# Nanobody design against a C-type lectin domain-containing protein from Characoidei

Target sequence: PNRKLPLLRAPQQEGWIYFSSSIYYVSTEKKNWTESRDDCRERGSVLLIINSREEQNFINMWRKYQEVWIGLGDSETEGVWKWVDGSELITGFWRAGEPNSKGDEDCVINEWNWADYPCNSQFNWICEKRIMTI

Starting nanobody, numbered sequentially along the chain: QVQLVESGGGLVQAGGTLKLSCAASGSIDIILEMAWYRQAPGKQRELVASIYIDGRTEYADSVKGRFTISKDNAENTLYLRMNSLKPEDTAVYYCKAYILDGIIVYEYWGQGTQVTVSS

In silico complex, binder last:
């Protein structure tokens, strides 16, 4: 019989989307860059690293113009962009006129390509977890 | 829906061995990764070990050389063999799985099994 309990959804399950050799999670809340990076690490993942045009195109088609942190910043050395894995940026997918901040600690969002913002700004974020290696 | 059920926890003396199991059941398409996490009282949950669909494994530095993660794909069962246990390994151990359903990957957690290592 119906025991008068409401239909309960299963515990909230965080969906990741599978693309190529990785899975991707987008947050439902907003945090600053460091908090976002740390959240991804707690999930066994990294704040998104974009390695190719194909990956950039996927992120754009998936999230459109939603502002999301990616794992890129220049806080260690001004003007030198580094990914959260310590690698330096080689080719960026910047929006026209970006990056446009000087002298400030800056971090990068995707908003149909990239723009830089103060790292204390609050945005949604994307975590990436590599499932397979080549 | 998918359920993860851990077993094998218990009380053991320092230096001892335990083997944890995590059985995944339900409507399982493709398991991309399974992992063990642990949480000691007053501490954040931490990764212990992971095993990926391609067989690659990862371990926390604190357990390398002492713990071995493995899986039985036919039975959808994850294992953790824990040797040379120390009191600091005392925690609730949780099984986690990432399982693909269509193009969406869902994260599942078990309810945990207690491991207590006495000195």
């Amino acid at each position: 019989p119906n025991r008068k309990l409401p239909l309960l959804r299963a515990p909230q399950q965080e969906g990741w989307i599978y693309f190529s050799s990785s899975i991707y999670y987008v947050s439902t809340e907003k945090k600053n860059w460091t908090e976002s990076r740390d959240d991804c690490r707690e999930r066994g993942s990294v704040l998104l690293i974009i390695n190719s045009r194909e990956e950039q195109n996927f992120i754009n088609m998936w999230r459109k113009y939603q502002e999301v942190w990616i794992g890129l910043g220049d806080s260690e050395t001004e003007g030198v962009w580094k990914w959260v894995d310590g690698s330096e940026l080689i080719t960026g997918f910047w929006r026209a006129g970006e990056p446009n901040s000087k002298g400030d600690e800056d971090c990068v969002i995707n908003e149909w390509n990239w723009a830089d913002y103060p790292c204390n700004s609050q945005f949604n974020w994307i975590c990436e977890k590599r499932i397979m290696t080549i | 829906q998918v359920q993860l059920v851990e077993s094998g926890g218990g009380l053991v003396q320092a230096g001892g061995t335990l083997k944890l199991s995590c059985a995944a059941s339900g409507s399982i398409d493709i398991i991309l990764e399974m992992a063990w996490y642990r949480q000691a009282p007053g501490k954040q949950r931490e990764l212990v070990a992971s095993i990926y669909i391609d067989g690659r494994t990862e371990y926390a530095d604190s357990v390398k050389g002492r713990f071995t993660i493995s899986k039985d794909n036919a039975e959808n069962t994850l294992y953790l063999r824990m040797n040379s246990l120390k009191p600091e390994d005392t925690a609730v151990y949780y099984c986690k799985a990432y399982i693909l359903d269509g193009i969406i990957v869902y994260e599942y957690w078990g309810q945990g099994t207690q491991v207590t290592v006495s000195s």

All structures and binding changes here are computed predictions, not experimental observations.

## CDR contacts around the target's K129

With Y98→W + E107→R in place, the binder was predicted to match the starting design, which was retained. In CDR3, tryptophan kept the tyrosine's packing on the target's W16, I23 and K129 but lost its hydrogen bond to the backbone of target R43. Arginine removed a like-charge pairing with target E14 yet made only glancing contact. Gains and losses may have cancelled.

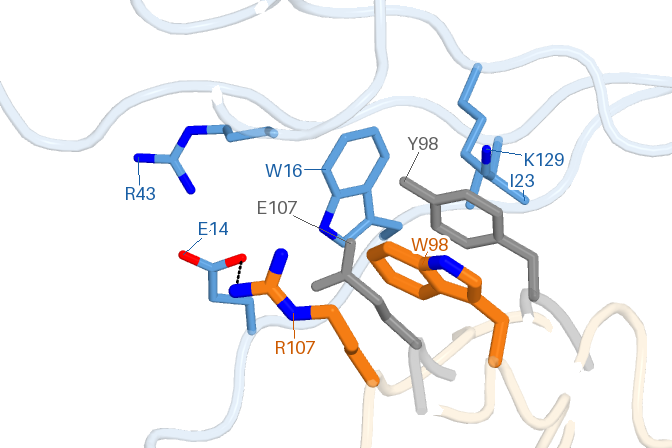
Y98→W + E107→R near target E14, W16, I23, R43 and K129, with old side chains gray, new ones orange and target residues blue. Each close-up shows one of several predicted models, with close polar atoms joined by dashes; the discussion ignores those that don't recur across predictions.

On the next prediction, E33→D made binding far weaker. The CDR1 glutamate had packed against the target's K129 and formed a salt bridge with it, whereas the variant had no reliable placement. Aspartate keeps the charge on a shorter arm, which may have positioned it poorly.

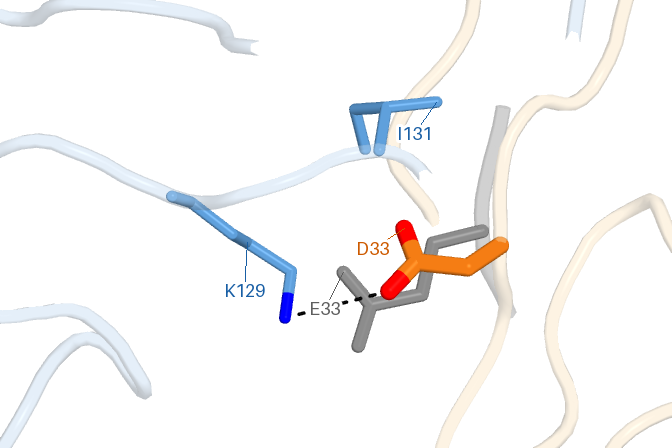
E33→D with target K129 and I131.

For Y52→S, the computed direction of binding was downward. The CDR2 tyrosine had rested on the target's I131, and the serine variant's position was uncertain. A small polar side chain probably could not cover that hydrophobic surface.

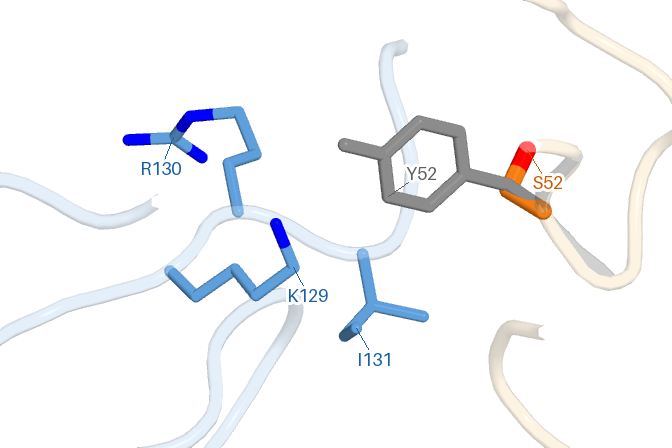
Y52→S laid onto the earlier design's pose, with target K129, R130 and I131.

## CDR3 and the target's strand at W16–Y18

In the model, D101→E left the binder no better or worse at binding, and it was not kept. Neither acid at this CDR3 position touched the target consistently, so the extra length presumably had little to act on.

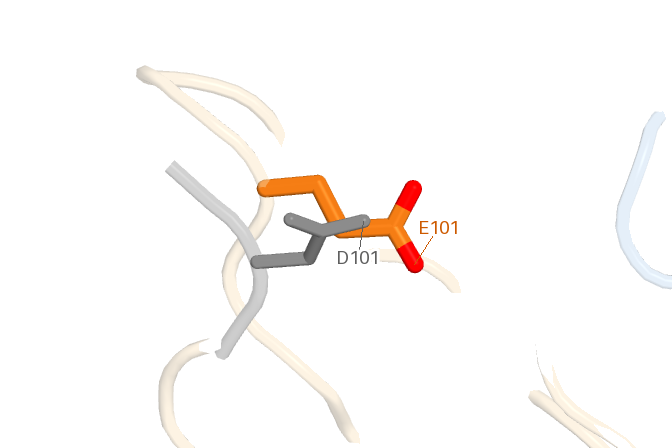
D101→E, with no target residue close enough to be drawn.

With L100→M, predicted affinity increased, giving a new best design so far. Both residues packed on the target's Y18, and the binder's R56 gained a hydrogen bond to the backbone of target I131. Flexible methionine may have settled more easily against the aromatic ring, though the contacts did not establish this.

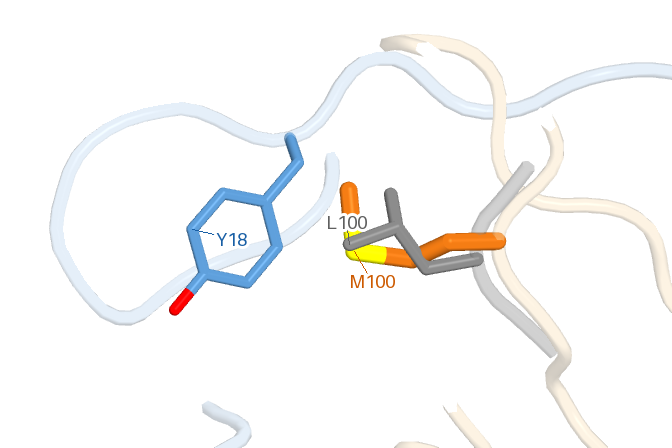
L100→M with target Y18.

After Y52→I + Y98→V, the binder showed a large loss in computed affinity and could not be placed with confidence. One tyrosine had covered the target's I131, and the other its W16, I23 and K129. Smaller, branched side chains probably left gaps, but neither mutation could be blamed individually.

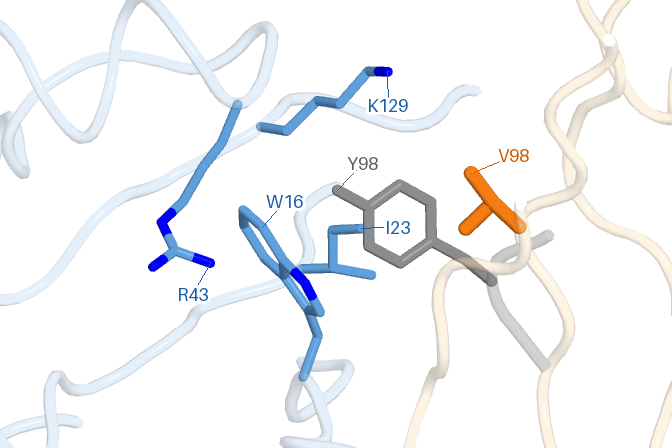
Y98→V with target W16, I23, R43 and K129.

Carrying Y98→E + V105→A, the binder was predicted to fall far short of the best design so far, with no dependable binding geometry. Both original residues had packed on the target's W16 and I23, and V105 had also hydrogen-bonded to W16, backbone to backbone. Putting a charge beside this hydrophobic patch while trimming its cover was a plausible cause.

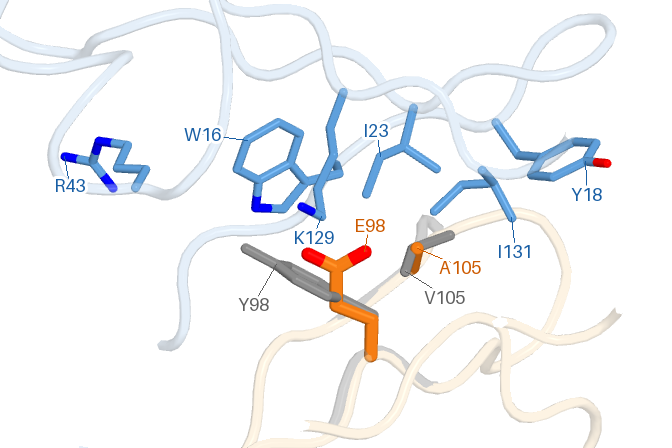
Y98→E + V105→A laid onto the earlier design's pose, with target W16, Y18, I23, R43, K129 and I131.

I104→L made essentially no difference to predicted binding and was set aside. Isoleucine had lain against the target's G15, while leucine only grazed its W16. The binder's I103 picked up packing on target I17, perhaps compensating.

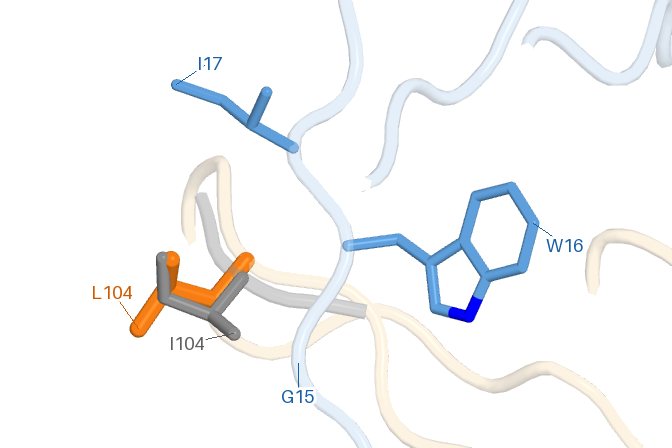
I104→L with target G15, W16 and I17.

## CDR1 and its CDR3 partners

For E33→N, modelled binding went down. Neutral asparagine gave up the salt bridge to the target's K129 and leaned on its I131 instead. The binder's R56 also lost its bond to the I131 backbone, and in this setting the new packing apparently did not repay those losses.

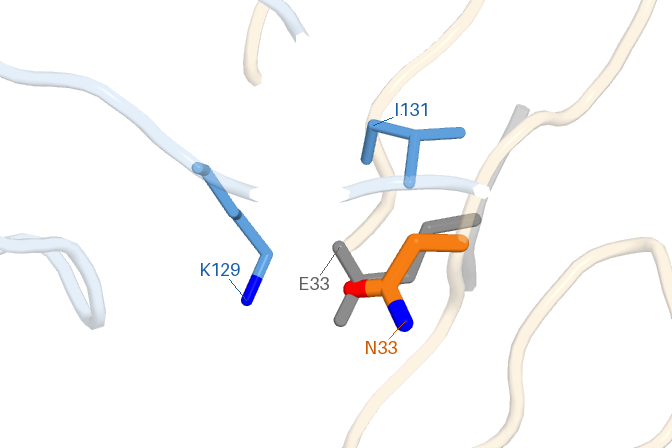
E33→N with target K129 and I131.

In the model, E33→N + E107→Y left the binder worse at binding than the best design so far. Glutamate 107 had only brushed the target's Q13 and E14, whereas tyrosine packed on E14 and made hydrogen bonds to both, reaching Q13 through its own backbone. These did not appear to offset the same salt bridge and R56 bond lost in the previous trial.

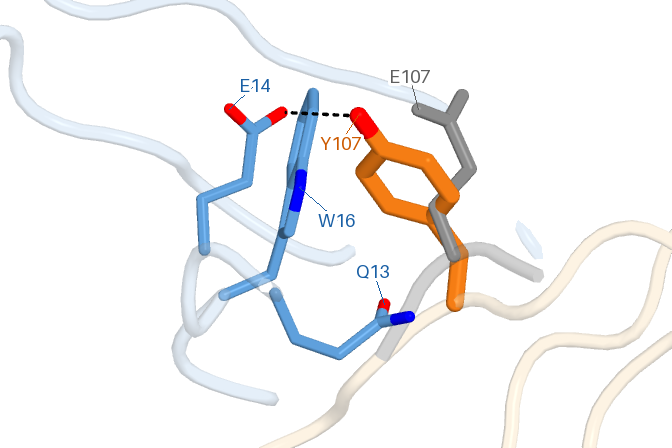
E107→Y with target Q13, E14 and W16.

With L32→I + Y98→N, expected affinity decreased sharply, and no trustworthy pose emerged. The CDR1 leucine had packed on the target's Y18 and I131. Altered branching there may have hurt, as may a small polar residue facing target W16 and I23, but the trial did not separate the two.

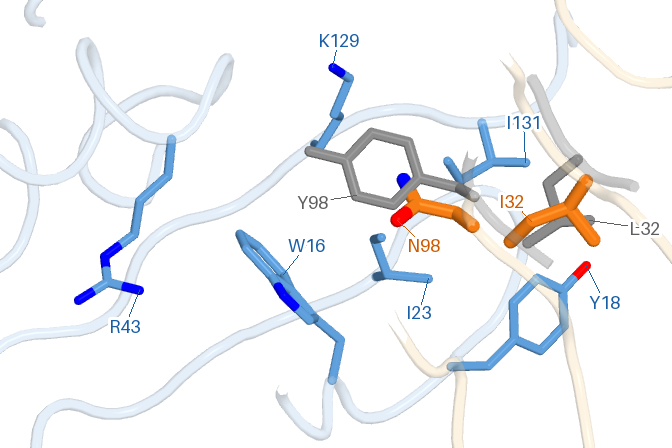
L32→I + Y98→N with target W16, Y18, I23, R43, K129 and I131.

After V105→L, the binder showed a steep loss in predicted affinity, and its placement became uncertain. Valine had paired its backbone with the target's W16 while packing on W16 and I23. Leucine is also hydrophobic but branches farther from the backbone, which probably suited this strand-like pairing less well.

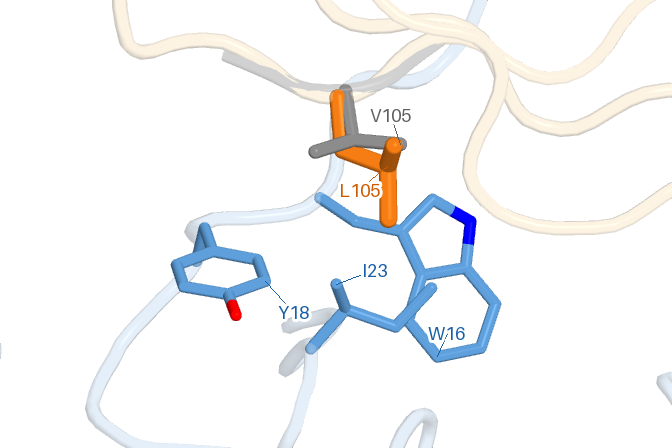
V105→L laid onto the earlier design's pose, with target W16, Y18 and I23.

## The W16–I23–K129 patch and its rim

With Y98→F in place, the binder was predicted to outperform the best design so far, and replaced it. Phenylalanine kept the packing on the target's W16, I23 and K129 without the hydrogen bond to its R43 backbone, suggesting that the ring mattered more than the hydroxyl. The binder's Y52 gained a hydrogen bond to target K129, although the binder's K96 now lay near that like charge.

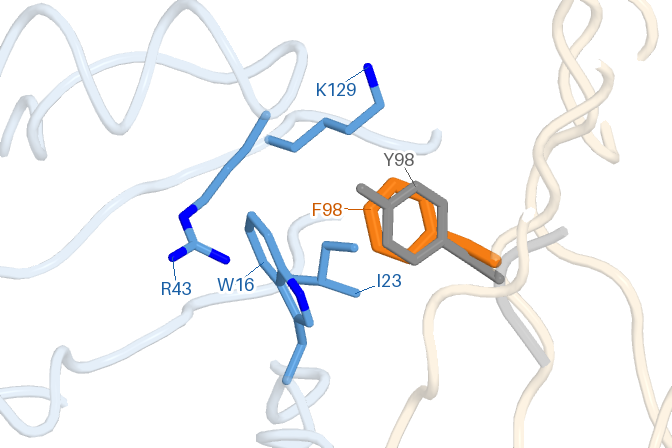
Y98→F with target W16, I23, R43 and K129.

Tried on this F98 design, I104→L left predicted binding about the same and was not adopted. Packing on the target's G15 again gave way to a light touch on its W16, suggesting little preference between the isomers.

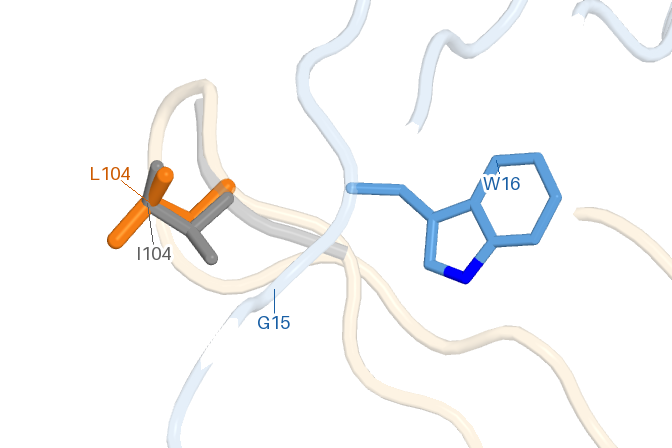
I104→L with target G15 and W16.

For E33→N on the F98 design, the computed direction was upward, and the mutation was carried forward. Asparagine packed on the target's K129 in place of the salt bridge. The binder's E107 gained a salt bridge to target R43, plus packing and a hydrogen bond with target W16. Binder K96 no longer crowded K129, though binder I103 lost its backbone pairing with target Y18.

The same mutation had lowered predicted binding when binder position 98 was tyrosine. Phenylalanine may have allowed a shift in the interface that made the bridge to K129 dispensable.

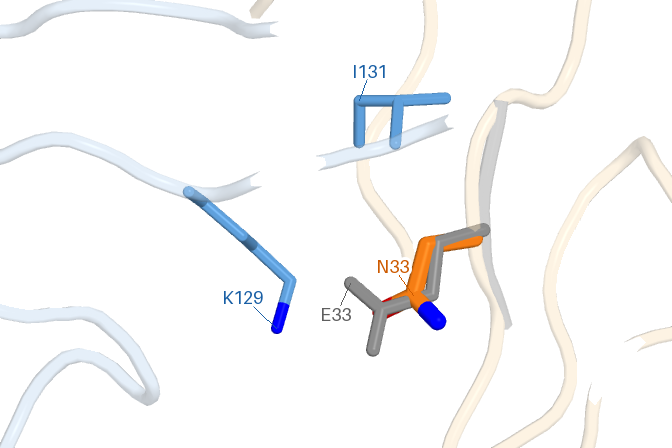
E33→N with target K129 and I131.

In the model, I104→L + V105→I left the binder better at binding, and both were kept. L104 still lay on the target's G15. I105 preserved the backbone pairing with target W16 and the packing on W16 and I23, and also reached target I17. Elsewhere, binder E107 gained packing on target R43, and binder L32 left target Y18.

Isoleucine adds bulk while keeping valine's branching next to the backbone, which could explain why it fared differently from leucine. V105→I was the likelier contributor, given the neutral I104→L trials, but it was never tested alone.

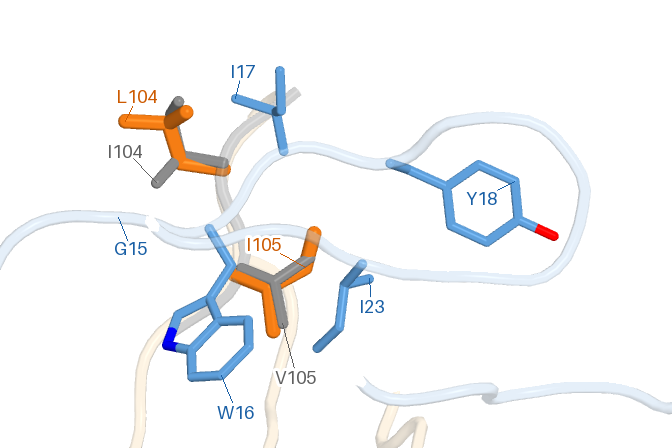
I104→L + V105→I with target G15, W16, I17, Y18 and I23.

With L104→I + E107→G, predicted affinity fell heavily, no convincing pose remained, and the pair was dropped. L104 had touched the target's G15, while E107 had engaged its Q13, W16 and R43. Glycine removes the salt bridge and side-chain packing and loosens the backbone, making it the more probable cause, though it was not isolated.

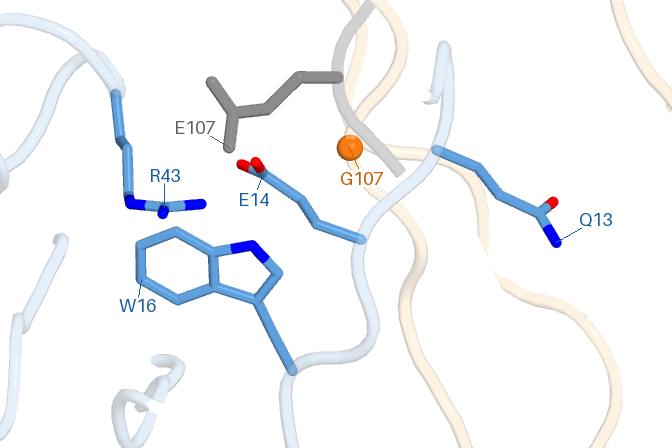
E107→G with target Q13, E14, W16 and R43.

## What the target wants from a binder

The best design overall carried E33→N + Y98→F + L100→M + I104→L + V105→I. It had a confidently modelled interface and was predicted to bind far better than the starting nanobody.

Final sequence: QVQLVESGGGLVQAGGTLKLSCAASGSIDIILNMAWYRQAPGKQRELVASIYIDGRTEYADSVKGRFTISKDNAENTLYLRMNSLKPEDTAVYYCKAFIMDGILIYEYWGQGTQVTVSS

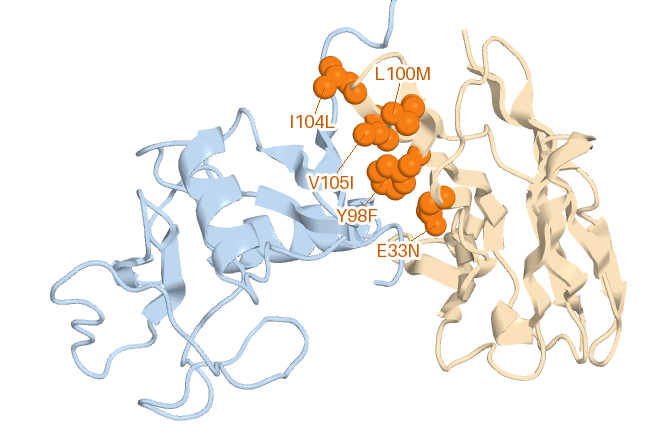
The whole final complex, with the target pale blue, the binder pale orange and side chains that differ from the start as orange spheres.

The predictions favored hydrophobic cover for the target's W16 and I23. This came from an aromatic ring at binder position 98, preferably phenylalanine, and a β-branched residue at 105 whose backbone paired with W16. Leucine at 105 fared badly, as did every combination with a small or charged residue at 98.

Around the target's K129 and I131, they favored keeping binder L32 and Y52 and avoiding serine at 52 or aspartate at 33. Position 33 depended on context, preferring glutamate alongside Y98 and asparagine alongside F98. In the final design, binder E107 bridged to target R43 and appeared worth preserving, while binder Y37, D54, R56 and K96 hydrogen-bonded to the target's backbone.

Methionine was favored at binder position 100, although it was not among the final design's contacts. Positions 101 and 104 tolerated the conservative swaps tried alone.